# Nanobody variants against an Actinomycetes endoribonuclease

The surface this nanobody covers is formed by two loop segments of an endoribonuclease from Actinomycetes. One mixes acidic and aliphatic residues with glycine and proline, while the shorter one runs arginine, proline, glutamate, leucine.

Target sequence: MIQRWNPETVAAPIGPYSHLVRVPADHELVVVSGQIGVLPDGELAGPDAESQTRALLGNLERLLEASGAGPEHLVKVFSMLSGTEHLAGFRTAMRETFTRWYPEADWPAQSLIVVAALARPELVVEVEALIAVPRAV

Starting nanobody: QVQLVESGGGMVQPGGSLRLSCAASGFRFYYSPMSWVRRAPGKGPEWVSYIDSIGKEILYADSVKGRFTISRDNAKNTLYLQMNSLKPEDTALYYCAKLNFVTLFIDYWGQGTQVTVSS

All structures and outcomes here come from computation, and no affinity is measured. Residues are numbered sequentially along each chain, not by an antibody scheme. Each mutant is built on and compared with the baseline, the best design so far.

## 1. I54Y and L99R

Problem: The binder's Ile54, in CDR2, rests against target Pro121 and Glu122, while its Leu99, in CDR3, grazes target Glu43. What do I54Y and L99R do together?

Solution: Computed binding goes down sharply, and no reliable pose emerges. Tyrosine may crowd the short target loop, or arginine may disturb CDR3, but their effects cannot be separated.

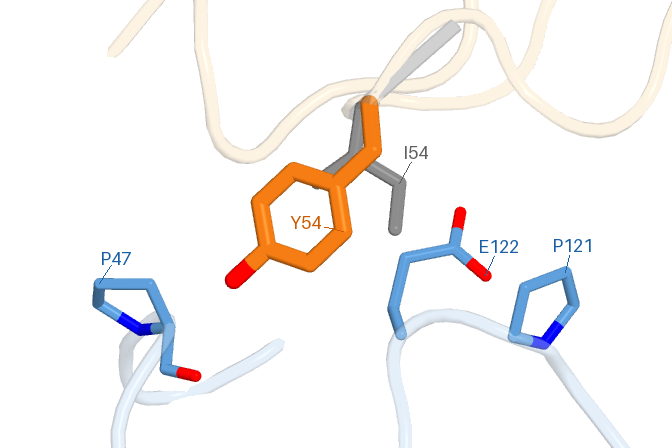
I54Y is overlaid on the baseline pose near target Pro47, Pro121 and Glu122, with the old side chain gray, the new one orange and target residues blue. Only one of the repeated predictions is pictured each time, with dashes for its possible hydrogen bonds; the text goes by what most predictions agree on, which may be fewer bonds.

## 2. S32A and F101H

Problem: The binder's Ser32, in CDR1, lightly brushes target Glu43. Its Phe101, in CDR3, nestles among target Val38, Glu43, Leu44, Arg120, Glu122 and Leu123, with a backbone hydrogen bond to that arginine. How does S32A with F101H fare?

Solution: The pair is predicted to weaken binding greatly, leaving the nanobody's placement uncertain. Polar histidine probably bridges the two target loops less well than phenylalanine, although S32A may contribute.

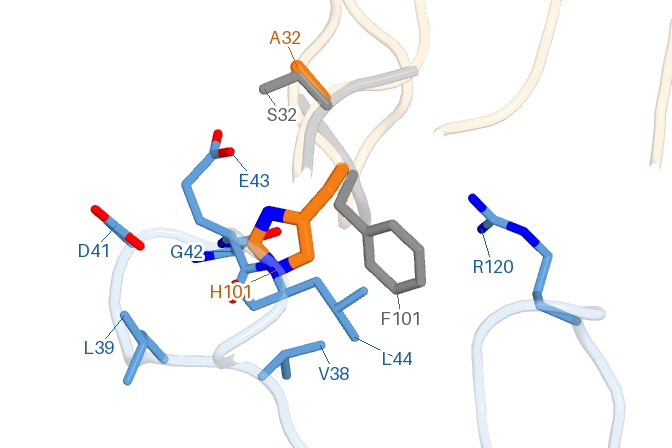
F101H and S32A are superimposed on the baseline pose beside target Val38, Leu39, Asp41, Gly42, Glu43, Leu44 and Arg120.

## 3. F101I

Problem: F101I replaces the binder's ring spanning both target loops with a branched, still hydrophobic side chain. What follows?

Solution: The mutation is computed to be highly unfavorable, with no dependable bound arrangement. Hydrophobicity alone seems insufficient here, suggesting that phenylalanine's reach and flat shape matter too.

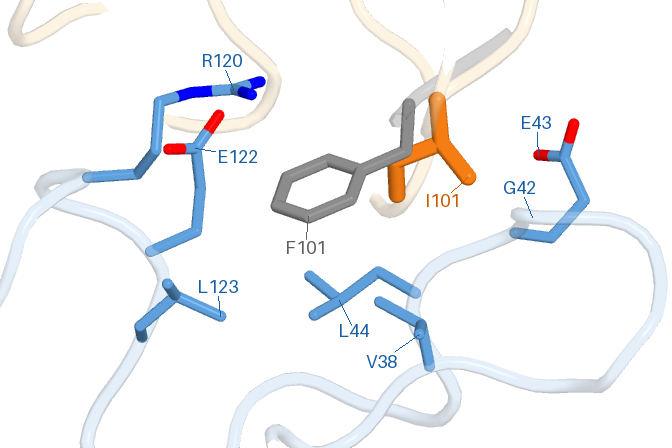
F101I is placed on the baseline pose among target Val38, Gly42, Glu43, Leu44, Arg120, Glu122 and Leu123.

## 4. S32R

Problem: Binder Ser32 only just reaches target Glu43. What happens when S32R puts a positive charge there?

Solution: Computed binding goes far down, and the pose becomes uncertain. Arginine could in principle pair with glutamate, but it may be too long for this space.

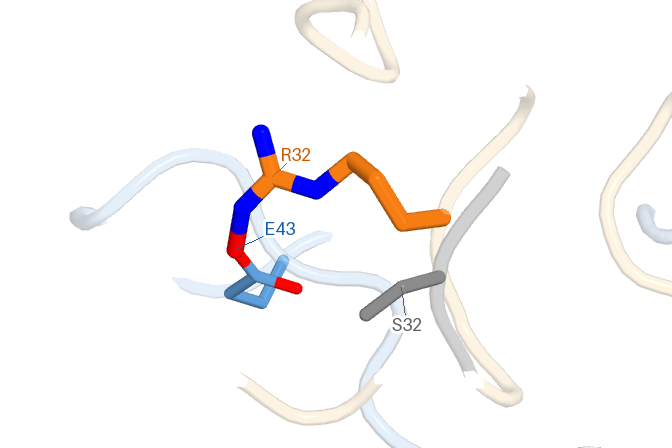
S32R appears beside target Glu43.

## 5. K56I

Problem: Binder Lys56, in CDR2, leans on target Pro121. How does the uncharged K56I mutant compare?

Solution: It is predicted to weaken binding. No trustworthy pose is available, so contacts do not explain why a hydrophobic replacement fares worse beside proline.

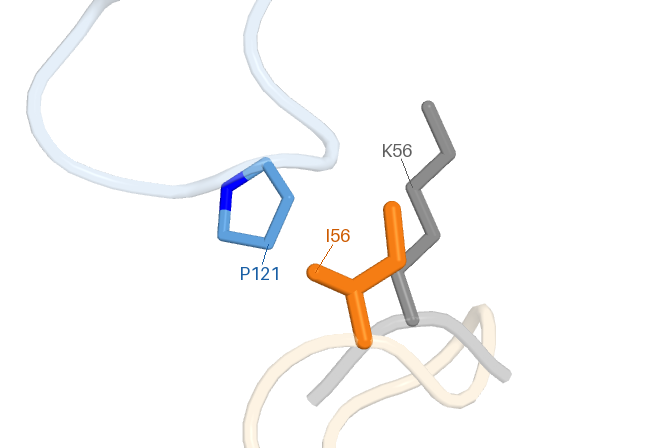
K56I is shown with target Pro121.

## 6. Y50S and F101R

Problem: Binder Tyr50, in CDR2, skims target Arg120, and binder Phe101 contacts both target loops. What comes of Y50S with F101R?

Solution: This combination is computed to be very unfavorable and yields no convincing complex. The new arginine plausibly clashes in character with target Val38, Leu44 and the positive Arg120, though losing the tyrosine may also matter.

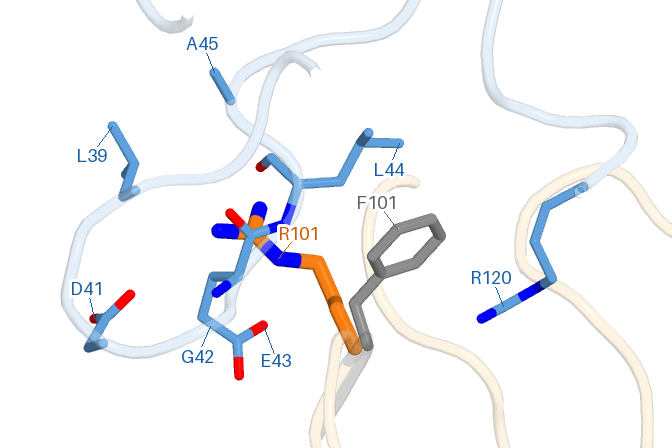
F101R is overlaid on the baseline pose with target Leu39, Asp41, Gly42, Glu43, Leu44, Ala45 and Arg120.

## 7. Y31M and K98Y

Problem: Binder Tyr31, in CDR1, lies against target Gly46 and Pro47. Binder Lys98, in CDR3, forms a salt bridge with target Glu43. What is the effect of Y31M and K98Y?

Solution: Computed binding goes down steeply, without a reliable pose. Tyrosine cannot replace lysine's charge, making the salt bridge a likely cause, but neither mutation is tested alone.

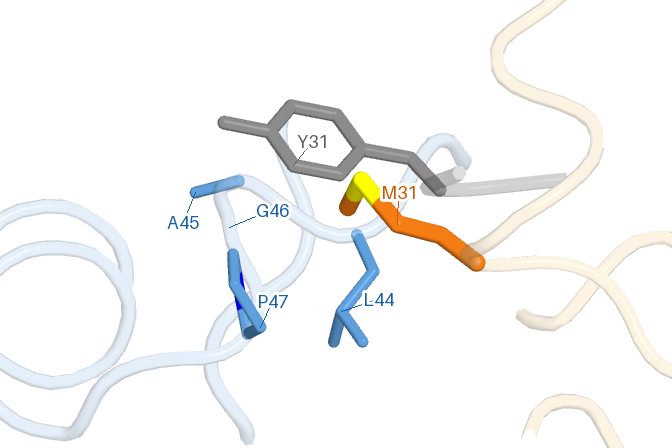
Y31M is drawn near target Leu44, Ala45, Gly46 and Pro47.

## 8. N100S

Problem: Binder Asn100, in CDR3, touches target Gly42 and hydrogen-bonds to the target's Glu43 and Asp41 backbone. How does N100S perform?

Solution: The prediction is that it weakens binding severely, leaving no credible pose. Serine is polar too, but probably lacks the reach and bonding groups to serve both partners.

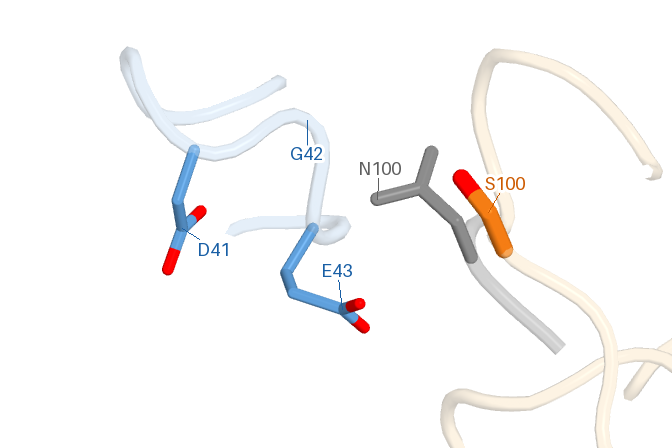
N100S appears with target Asp41, Gly42 and Glu43.

## 9. D52R and S53F

Problem: In the binder's CDR2, Asp52 sits against the like-charged target Glu122, and Ser53 hydrogen-bonds to that glutamate through both backbone and side chain. What do D52R and S53F bring?

Solution: Together they are computed to be strongly unfavorable, and the bound geometry is unresolved. Two bulky replacements may crowd the site enough to outweigh any benefit from reversing the charge.

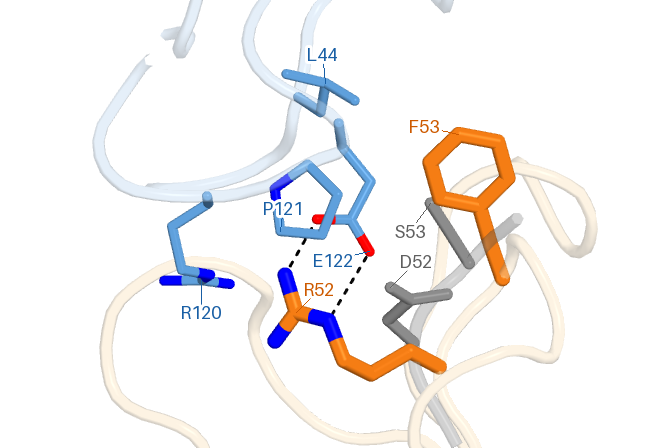
D52R and S53F are shown near target Leu44, Arg120, Pro121 and Glu122.

## 10. S53A

Problem: S53A removes the binder hydroxyl that hydrogen-bonds to target Glu122. Which way does the prediction move?

Solution: Computed binding goes up substantially, and this mutant becomes the baseline. Binder Ala53 keeps the backbone hydrogen bond and fits against target Glu122. A small side chain seems to suit this spot, and the hydroxyl's bond may not repay the cost of shedding water.

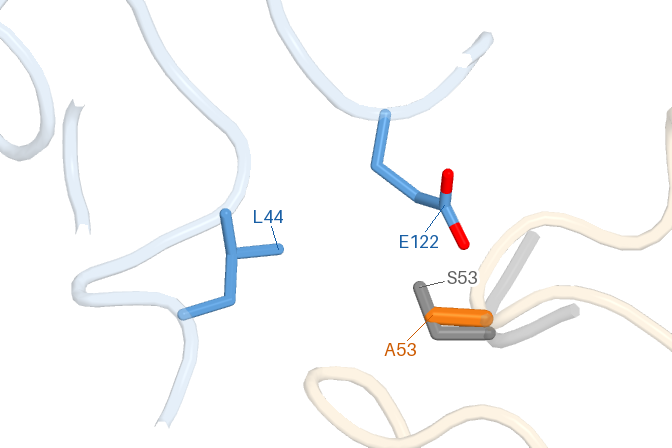
S53A is drawn with target Leu44 and Glu122.

## 11. Y31L and S32Y

Problem: Binder Tyr31 now covers target Ala45, Gly46 and Pro47, while binder Ser32 still grazes target Glu43. How do Y31L and S32Y fare?

Solution: They are predicted to weaken binding. Binder Leu31 retains target Gly46 and Pro47, and binder Tyr32 gains packing and a hydrogen bond with target Glu43. However, binder Lys98 loses its salt bridge, and binder Asn100 loses its contacts with target Asp41 and Gly42. The added ring may displace interactions worth more than its own.

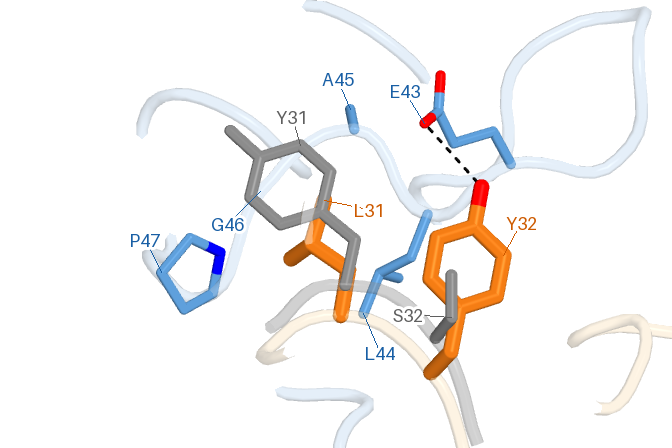
Y31L and S32Y appear alongside target Glu43, Leu44, Ala45, Gly46 and Pro47.

## 12. Y31T and D107Q

Problem: Binder Tyr31 spans target Ala45 to Pro47, and binder Asp107, in CDR3, holds a negative charge near target Glu43. What results from Y31T with D107Q?

Solution: The pair is computed to be favorable, and both mutations join the baseline. Binder Thr31 meets target Leu44 and Gly46, binder Gln107 makes only marginal contact with target Glu43, and binder Arg28 gains a hydrogen bond to the target's Ala45 backbone. Reduced charge repulsion, a resettled CDR1 or both could be responsible.

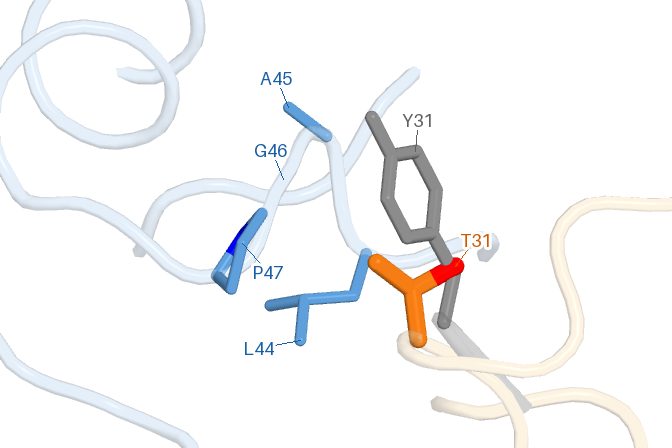
Y31T is shown beside target Leu44, Ala45, Gly46 and Pro47.

## 13. L99K and V102S

Problem: Binder Leu99 hardly reaches target Glu43. Binder Val102, also in CDR3, contacts target Val38 and Gly42 and shares a backbone-to-backbone hydrogen bond with the glycine. What do L99K and V102S change?

Solution: Computed binding goes down. Binder Lys99 finds no lasting target partner. Binder Ser102 keeps the backbone bond and adds another hydrogen bond to target Gly42, but loses target Val38. A polar group may suit this spot poorly, or the lysine may unsettle CDR3.

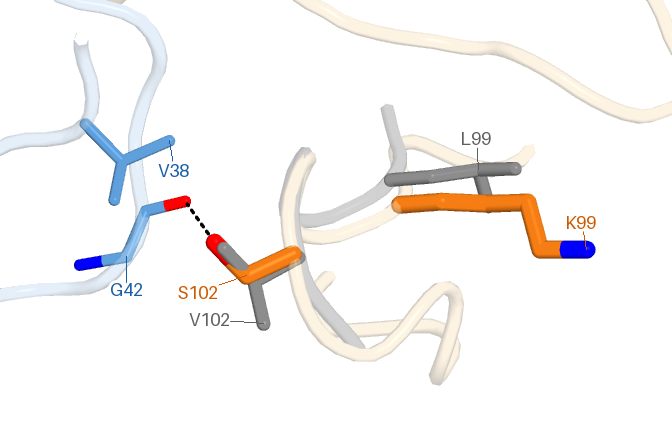
V102S and L99K are drawn with target Val38 and Gly42.

## 14. T31L and V102L

Problem: Binder Thr31 touches target Leu44 and Gly46, and binder Val102 touches target Val38 and Gly42. How does T31L with V102L compare?

Solution: This mutant is predicted to strengthen binding and becomes the baseline. Binder Leu31 adds target Pro47 to its contacts. Binder Leu102 keeps the packing and backbone bond at target Gly42 but loses target Val38, so that contact appears dispensable. Broader nonpolar coverage by CDR1 may explain the gain, though either leucine could contribute.

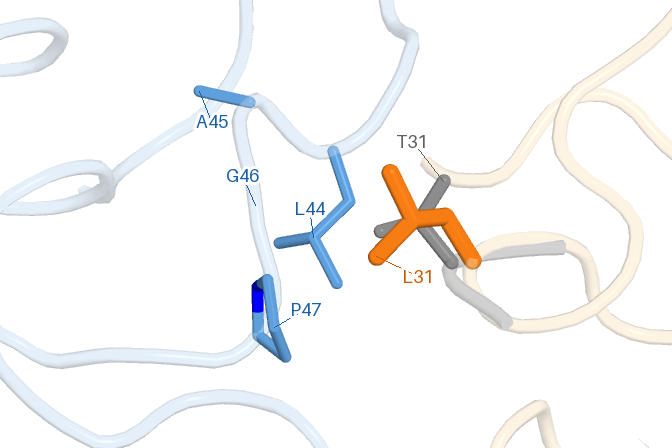
T31L appears near target Leu44, Ala45, Gly46 and Pro47.

## 15. L31Y and S32G

Problem: Binder Leu31 lies across target Leu44, Gly46 and Pro47, and binder Ser32 brushes target Glu43. What happens with L31Y and S32G?

Solution: The change is computed to be unfavorable. Binder Tyr31 trades target Leu44 for Ala45, and binder Gly32 makes no persistent contact. The binder also loses Arg28's bond to target Ala45 and Ile54's packing against target Glu122. The larger ring or the flexible glycine may shift how the nanobody sits.

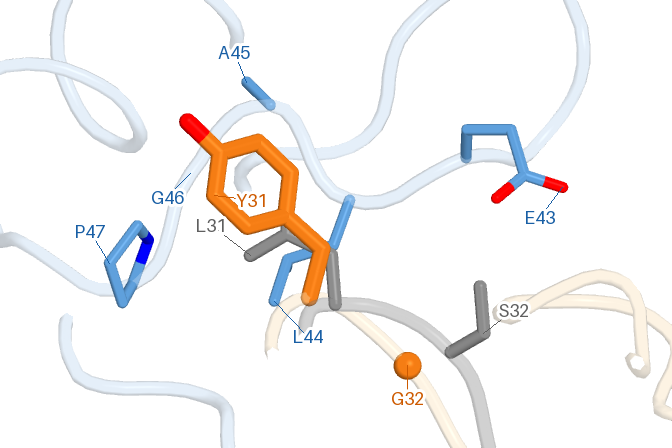
L31Y and S32G are shown with target Glu43, Leu44, Ala45, Gly46 and Pro47.

## What this target wants from a binder

Mutant 14 ranks highest, with computed binding far above that of the starting nanobody. It differs from the start by Y31L, S53A, V102L and D107Q.

Its sequence: QVQLVESGGGMVQPGGSLRLSCAASGFRFYLSPMSWVRRAPGKGPEWVSYIDAIGKEILYADSVKGRFTISRDNAKNTLYLQMNSLKPEDTALYYCAKLNFLTLFIQYWGQGTQVTVSS

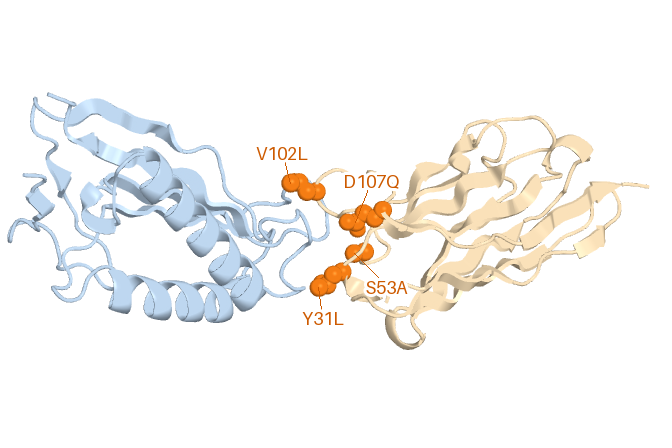
The whole final complex shows the target in pale blue and the binder in pale orange, with side chains that differ from the start as orange spheres.

In the binder's CDR3, the predictions favor Phe101 bridging both target loops, the Asn100 amide bonding to target Asp41 and Glu43, and positive Lys98 pairing with that glutamate. The best design also has a neutral residue at 107 and an aliphatic one at 102, whose backbone bonds to target Gly42.

In CDR2, they favor small, nonpolar Ala53 against target Glu122, with binder Ile54 and Lys56 retained beside target Pro121. In CDR1, they favor Ser32 and a leucine at 31 that reaches target Leu44 and Pro47. The preferences at binder positions 31, 54, 98, 102 and 107 rest on paired mutations and are less certain.

The predictions argue against replacing binder Phe101, shortening Asn100 or adding bulk at position 32. They also caution that an extra hydrogen bond or a nearby opposite charge need not help, especially if existing contacts are lost.